# Editing a nanobody against a Stachybotrys PRELI/MSF1 domain-containing protein

The target was a PRELI/MSF1 domain-containing protein from Stachybotrys.

Target sequence: MKVFSNTVTFDYSWDEVSTANWRKYGPWNNKSEHVIAVDTLSREVDPSTGILRTERLITCKQSAPEWIKSMMGSKCDESYVFEASYVDPSNKTLTMVSQNLTWSNLVSVQEEVVYRPASAAQTQFLQSARITALCGGWQRIKNGIEDTLVTRFRENAVKGREGFERVLEMSRIVFAEERARQQAAGMI

Starting nanobody, numbered sequentially along the chain: DVQLVESGGGLVQPGGSLRLSCAASGRTSGIALMGWFRQAPGKAREFVVAISSDGGTGDAVSLEGRFTISRDNAKNTVYLQINSLRPEDTAVYYCASLALVLGPGSPQLIPDDYWGQGTLVTVSS

A model of the two together, with the target as the first chain:
Amino acid sequence: MKVFSNTVTFDYSWDEVSTANWRKYGPWNNKSEHVIAVDTLSREVDPSTGILRTERLITCKQSAPEWIKSMMGSKCDESYVFEASYVDPSNKTLTMVSQNLTWSNLVSVQEEVVYRPASAAQTQFLQSARITALCGGWQRIKNGIEDTLVTRFRENAVKGREGFERVLEMSRIVFAEERARQQAAGMI
Amino acid sequence: DVQLVESGGGLVQPGGSLRLSCAASGRTSGIALMGWFRQAPGKAREFVVAISSDGGTGDAVSLEGRFTISRDNAKNTVYLQINSLRPEDTAVYYCASLALVLGPGSPQLIPDDYWGQGTLVTVSS
């Protein structure tokens, strides 16, 4: 098992981040074009804590590579990620845990992201990923697979941050325009 | 993109040895595995041997250790050493790479592969 960790501060409040997060896989994010569907599987509020738990299935397009078909006979044009999110408004935290479902018998990639206030106008993003190669007959190659994916995760963390920054920018503009319309309309 | 170019195939007598080369070029940073497959006439393509970026190897059990893969990272080249050649080893040998790619902003695992054009190995008396 190998671990990747990353910490970033966004110049957006936690309220802005927690609101914009629902659009992370939307059209404002030019780094999410590989995502073709996002399905909400459940959404429940824990009555004892007030925490909102949402489960989503994220579907991405892909072509099954010939190497995999030659060894396993698998046909798969799509890949799936499971996401569970926890919004705790009392403690101002948004926690997201994600797991690859497709190819999980080859490699398990588990990601945890926490958004929490750094200040009234800034939000801290804490990211970790646990990468475990699960190829049973390939014990000697597991470390190389894990190292390769840690490097890829580091590279993709930059792209993921850029994509979400664009969502935050657009969200701020849209809400500022909506507030201006409401003020104009709400003056009786 | 990754391009793979095989070389070193040819005619060999039974019991001989042969060394195949595969040079990789392009975007090689995402390659988790390099390996060799072979396809005998009238048969399905079969796995021979693979090597990871850190030098770990795995082979098909049926080949009894006669096939050895090695890597020269400075040249982005993998080699297949074939010893004690038998007529049933006659096949087109393909170099292949397996990249493990992640989708931006998620742990979306996307395996992808690239293949060479193949090099013919003929073992005959």

Nothing was measured experimentally; all structures and binding effects are computational predictions.

## G to D at position 30 and G to Y at position 35

Both glycines lay in the binder's CDR1, where G30 grazed target T148 and R152, and G35 grazed target W67. The edits yielded a binder predicted to grip the target far less firmly than the starting design, which remained the incumbent.

The variant had no reliable pose. Glycine fits spaces and backbone shapes that other residues cannot, so either replacement could have disturbed CDR1.

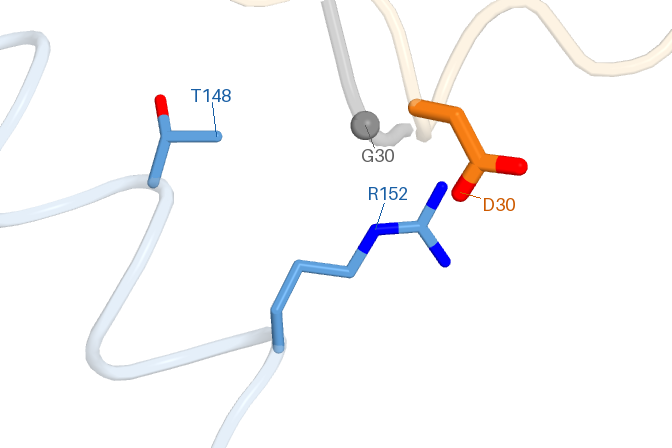
G to D at position 30, laid onto the earlier design's pose, with the old side chain gray, the new one orange, and target T148 and R152 blue. Dashes in these pictures mark polar contacts in a single prediction; some don't hold up in repeat predictions, and the text doesn't count them.

## L to S at position 100 and L to I at position 102

In CDR3, binder L100 rested against target L149. Binder L102 packed against L149, R152 and F153 of the same target helix, and its backbone hydrogen-bonded to N156. The pair appeared strongly unfavorable to predicted binding and was dropped.

No dependable pose emerged. Serine gives up hydrophobic surface, while isoleucine branches closer to the backbone than leucine, and either might have spoiled the fit against the helix.

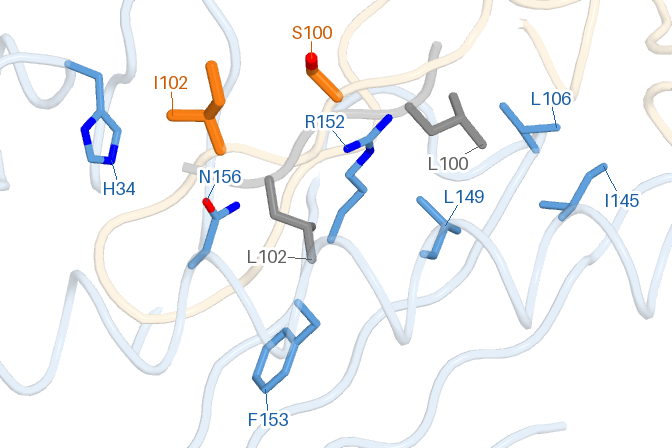
L to S at position 100 and L to I at position 102, with target residues including L149, R152, F153 and N156.

## L to Y at position 102 and P to V at position 104

Binder L102 lay against the helix around target F153, and binder P104 against target H34 and K159. In this binder, the edits left predicted binding about the same, and the incumbent stood.

Y102 kept the helix packing, reached target V109 and hydrogen-bonded to the backbone of L149. V104 packed against target K31 and K159, with a backbone hydrogen bond to H34. The site seemed able to accommodate an aromatic ring at 102, although the added contacts brought no net gain.

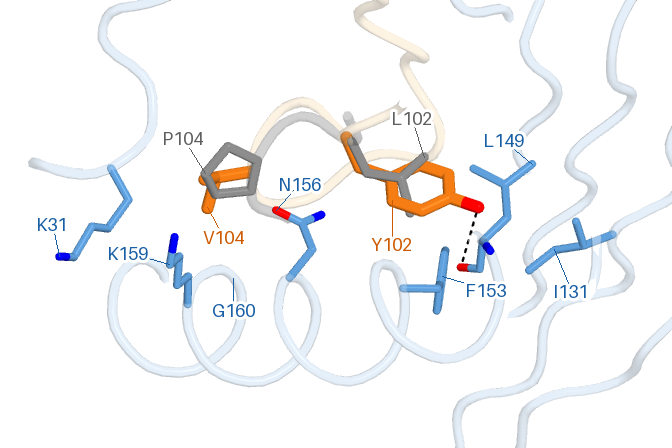
L to Y at position 102 and P to V at position 104, with target residues including K31, L149, F153 and K159.

## D to E at position 113

Binder D113, late in CDR3, lay against target P65, E66 and W67 and hydrogen-bonded to the backbone of the latter two. The variant complex was predicted to hold together about as tightly as the incumbent's, and the edit was not kept.

E113 preserved those interactions, as expected of another carboxylate facing the start of a helix. It also brought its negative charge near target E66, and binder W115 lost its packing on target W67. The extra length offered no evident advantage.

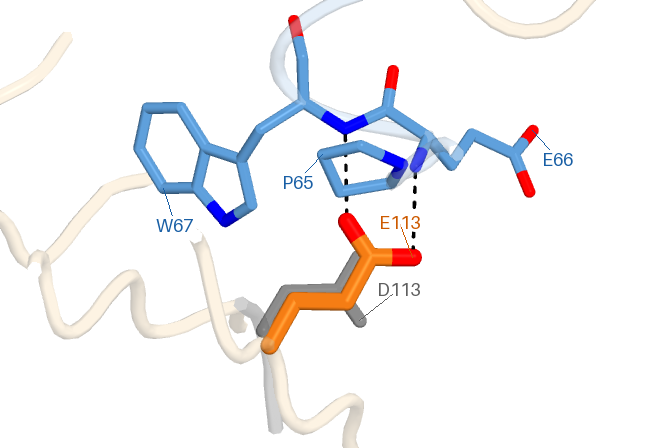
D to E at position 113, with target P65, E66 and W67.

## G to A at position 103

Binder G103, in CDR3, made only glancing contact with target H34 and N156. The edit made the binder neither better nor worse in predicted binding and was not retained.

A103 packed against H34. There was apparently room for a side chain, but a methyl group may have buried too little surface to matter.

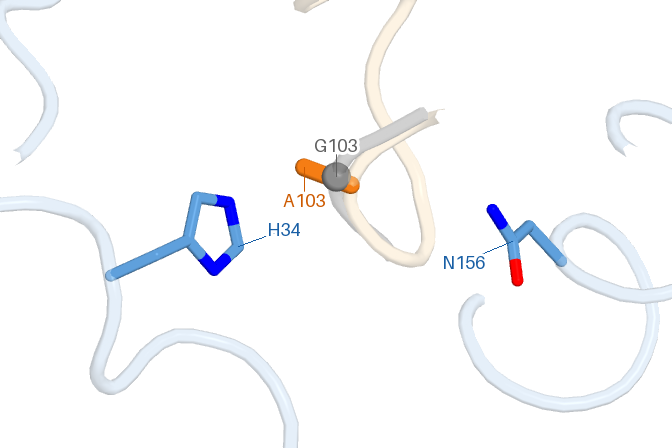
G to A at position 103, with target H34 and N156.

## D to N at position 54 and Q to I at position 108

Binder D54, in CDR2, hydrogen-bonded to target N143 and the backbone of G144, but sat near the like charge of D147. Binder Q108, in CDR3, packed against target C60 and V81 and hydrogen-bonded to S79. The edits yielded a binder predicted to grip more firmly, and it became the incumbent.

N54 only brushed the helix, while I108 kept the packing on C60 and V81. Relief of charge repulsion, or a better match to a nonpolar strand surface, may have outweighed the lost hydrogen bonds. The two contributions could not be separated.

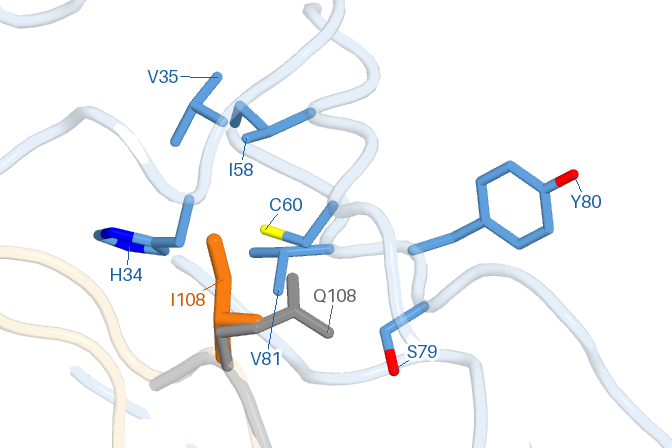
Q to I at position 108, with target residues including C60, S79 and V81.

## P to G at position 104 and D to E at position 113

In the incumbent, binder P104 touched target K159, and binder D113 still hydrogen-bonded to the backbone of target E66 and W67. The combination seemed highly unfavorable to modelled binding and was discarded.

The variant could not be placed with confidence. Glutamate alone had been tolerated in the starting design, which cast suspicion on a loop loosened by glycine, although the background had since changed.

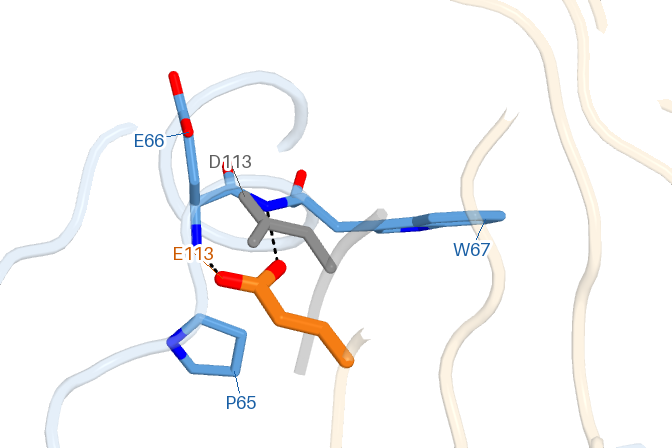
D to E at position 113, with target P65, E66 and W67.

## G to L at position 35 and L to K at position 102

Binder G35 was marginally in contact with target W67, and binder L102 packed against target L149 and F153. In this binder, the edits sharply reduced predicted binding, so the incumbent was unchanged.

There was no trustworthy pose. Lysine would put a charge against a hydrophobic patch. This was also the second loss of pose with a bulky residue at 35, which suggested limited room there without isolating the cause.

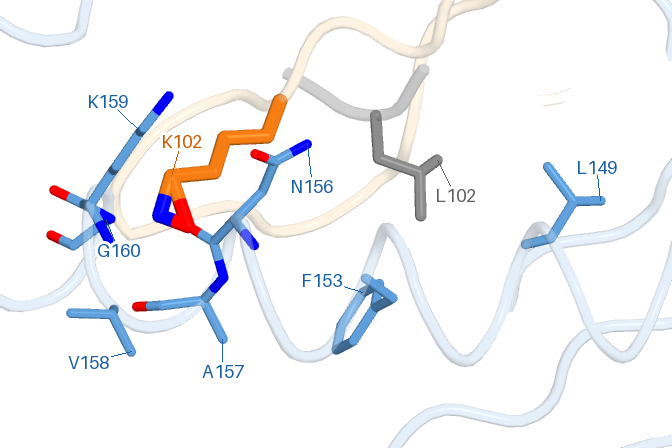
L to K at position 102, with target residues including L149, F153 and N156.

## L to N at position 102 and S to W at position 106

Binder L102 covered target L149 and F153, while binder S106, further along CDR3, touched target Y25. The variant complex was predicted to be less tightly bound than the incumbent's and was set aside.

The pose shifted, and both new residues merely skimmed the target. Binder P107 lost its packing against target V81, S98 and V109. Asparagine may have been too polar to anchor the loop, or tryptophan too large for its place.

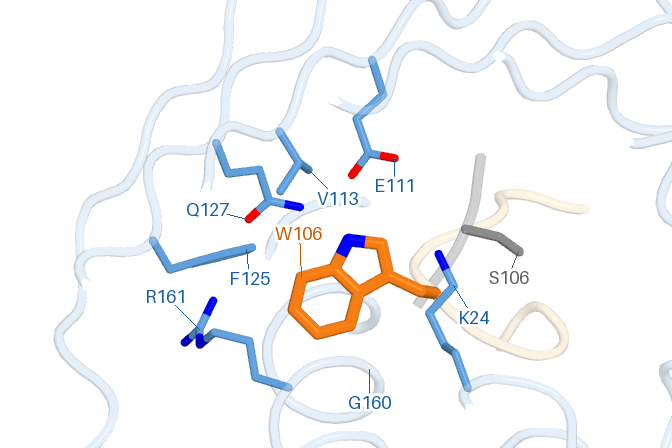
S to W at position 106, with target residues including K24, E111 and Q127.

## G to Y at position 30 and G to K at position 55

Binder G30 lay at the edge of target T148 and R152, and binder G55, in CDR2, at the edge of target R140. The edits made the binder worse in predicted binding, and neither was kept.

Y30 packed against R152 and hydrogen-bonded to target K159, whereas K55 found no stable partner. The contacts did not explain the decline, though losing either glycine might have strained a loop.

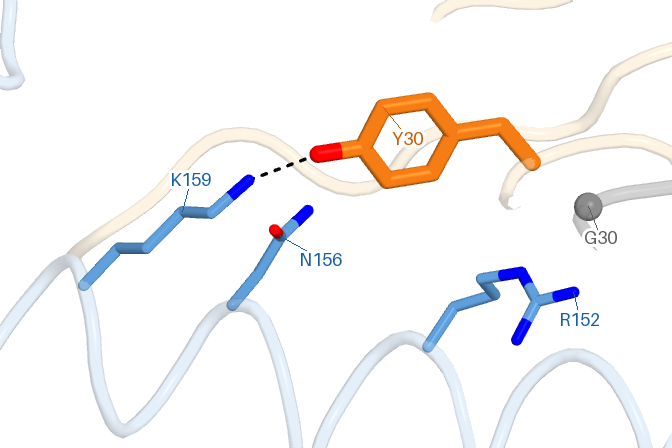
G to Y at position 30, with target R152, N156 and K159.

## A to R at position 96 and L to Y at position 98

Binder A96 and L98, at the base of CDR3, both packed against target W67. The edits yielded a binder with a far weaker predicted grip, and the incumbent stood.

No credible pose was found. Both replacements were larger, and arginine added a charge, so they plausibly crowded the hydrophobic pocket that received W67.

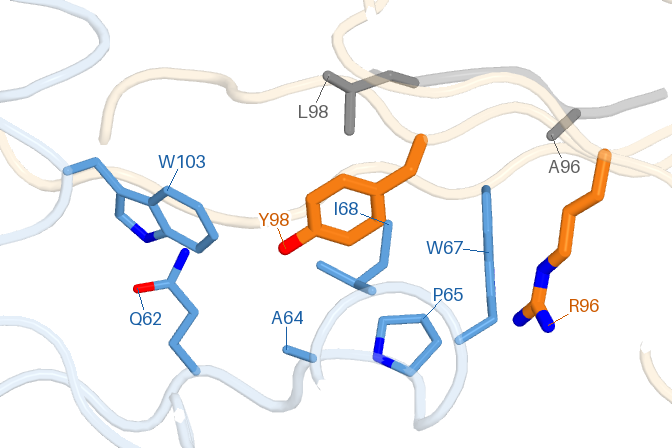
A to R at position 96 and L to Y at position 98, with target residues including P65, W67 and I68.

## V to D at position 101 and S to G at position 106

In CDR3, binder V101 scarcely reached target N156, and binder S106 rested on target Y25. The pair appeared favorable to predicted binding, and the variant became the incumbent.

D101 formed a salt bridge with target R152 and a hydrogen bond to N156, a polar match that valine could not offer. G106 only grazed target E111, but may have eased the turn before binder P107, which gained packing on target Q99. Either edit could have contributed.

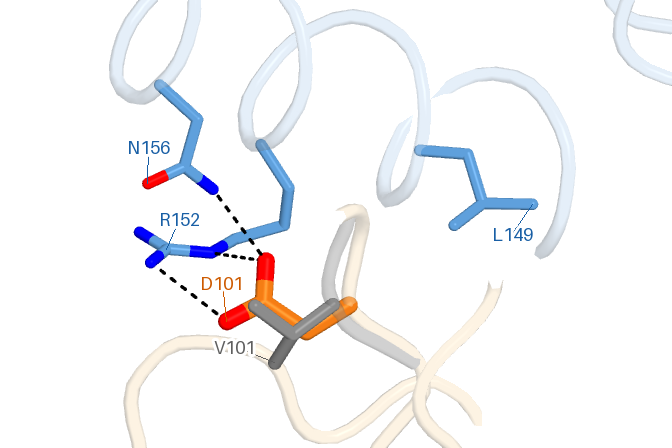
V to D at position 101, with target L149, R152 and N156.

## D to E at position 113

Binder D113 retained its contacts with target P65, E66 and W67 in the new incumbent. In this binder, the edit reduced predicted binding and was rejected.

E113 made the same packing and backbone hydrogen bonds, so the contacts did not account for the loss. Since the edit had been neutral in the starting design, its effect seemed to depend on the rest of the binder.

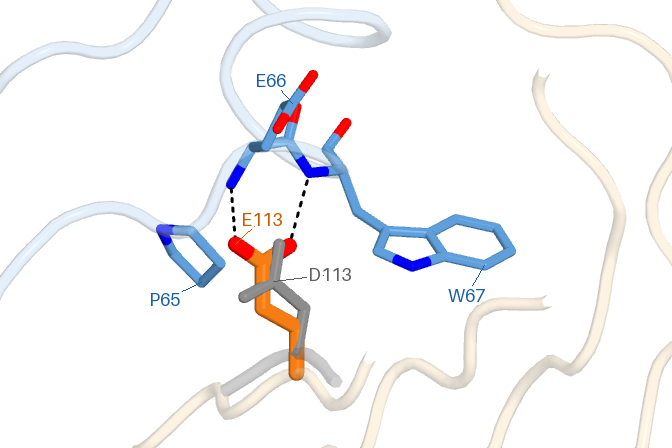
D to E at position 113, with target P65, E66 and W67.

## G to L at position 103

Binder G103 still had little contact with target H34 and N156. The variant complex was predicted to be more tightly bound than the incumbent's, and the edit was carried forward.

L103 packed against both residues, whereas alanine had packed only against H34, suggesting that the longer side chain spanned the gap. Its neighbors also adjusted: binder L102 reached target I131, and binder P104 left H34 for target F153 and A157. This single edit may therefore have reseated the loop as well as adding surface.

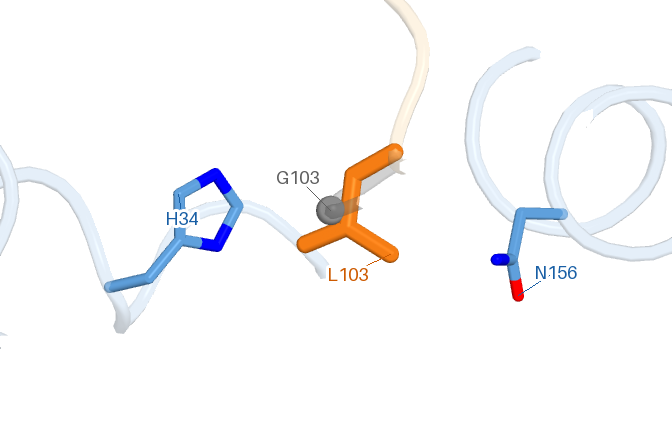
G to L at position 103, with target H34 and N156.

## D to Y at position 59 and P to D at position 107

Binder D59, in CDR2, brushed target W138. Binder P107 packed against the target strands at S98, Q99, V109 and E111. The edits made predicted binding far worse and were dropped.

Y59 remained peripheral. D107 hydrogen-bonded to S98 but sat near the negative charge of E111, and binder positions 102 to 104 each lost some packing. Repulsion and the loss of proline's rigid ring were the likelier causes, although that edit was not tested alone.

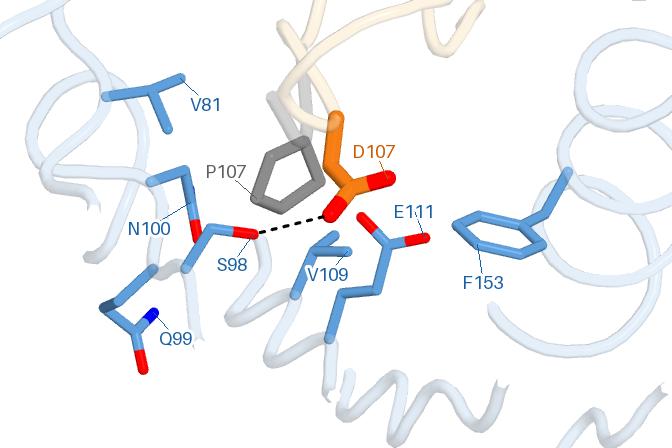
P to D at position 107, with target residues including S98, Q99, V109 and E111.

## P to G at position 104 and G to S at position 106

Binder P104 packed against target F153, N156 and A157, and the backbone of binder G106 hydrogen-bonded to target S98. The edits yielded a binder predicted to grip less firmly, and the incumbent was retained.

Both new residues made only slight contact, and binder G105 lost its backbone hydrogen bonds to target Y25 and E111. The turn probably benefited from a firm residue at 104, a flexible one at 106, or both.

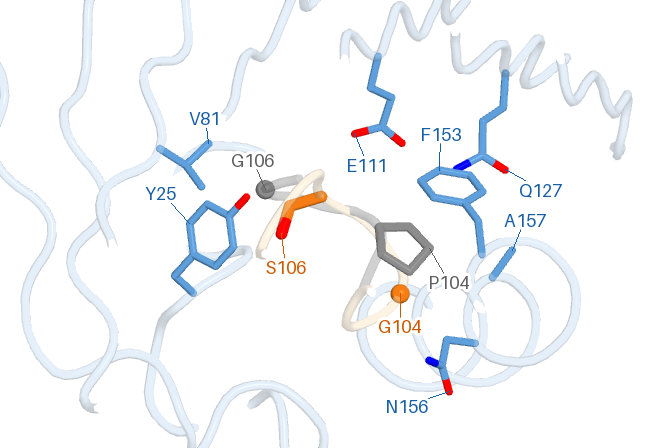
P to G at position 104 and G to S at position 106, with target residues including Y25, E111, F153 and A157.

## The final design and what the target favored

The best design carried D to N at position 54, V to D at position 101, G to L at position 103, S to G at position 106 and Q to I at position 108. It was predicted to bind far better than the starting design, and its interface was modelled with confidence.

Final sequence: DVQLVESGGGLVQPGGSLRLSCAASGRTSGIALMGWFRQAPGKAREFVVAISSNGGTGDAVSLEGRFTISRDNAKNTVYLQINSLRPEDTAVYYCASLALDLLPGGPILIPDDYWGQGTLVTVSS

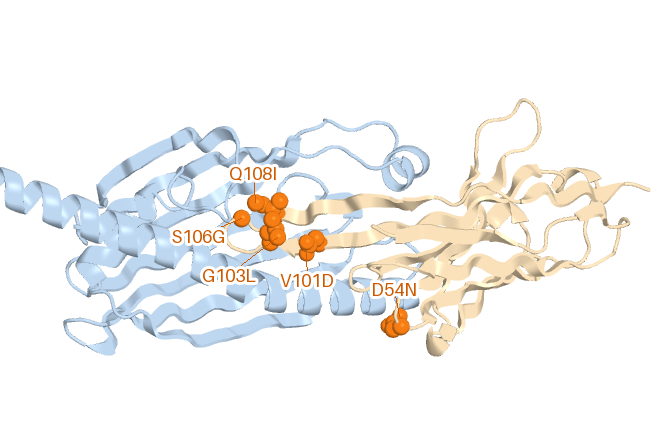
The final complex, with the target pale blue, the binder pale orange and the side chains that differ from the start as orange spheres.

The predictions favored an interface carried mainly by CDR3. Binder L100 and L102 supplied hydrophobic packing around target L149 and F153, with tyrosine tolerated at 102 in one pairing. Beside them, the favored residues were an aspartate at 101 facing target R152 and N156, and a leucine at 103 spanning target H34 and N156. The P104-G105-G106-P107 turn fitted between helix and strands, followed by nonpolar I108 against target C60 and L109 against target W103, V107 and L149.

A second patch enclosed target W67 with binder L33, F37, A96, L98 and W115, while binder D113 hydrogen-bonded to the adjacent target backbone. Glutamate at 113 never improved the prediction. In CDR2, the best design had a neutral residue at 54, near target D147.

The predictions argued against enlarging binder positions 35, 96 and 98 around W67, and against replacing G30. They also disfavored lysine or asparagine at 102, glycine at 104, bulk at 106 and an acid at 107 beside target E111. These cautions came from paired edits, so each remained an inference about the individual position.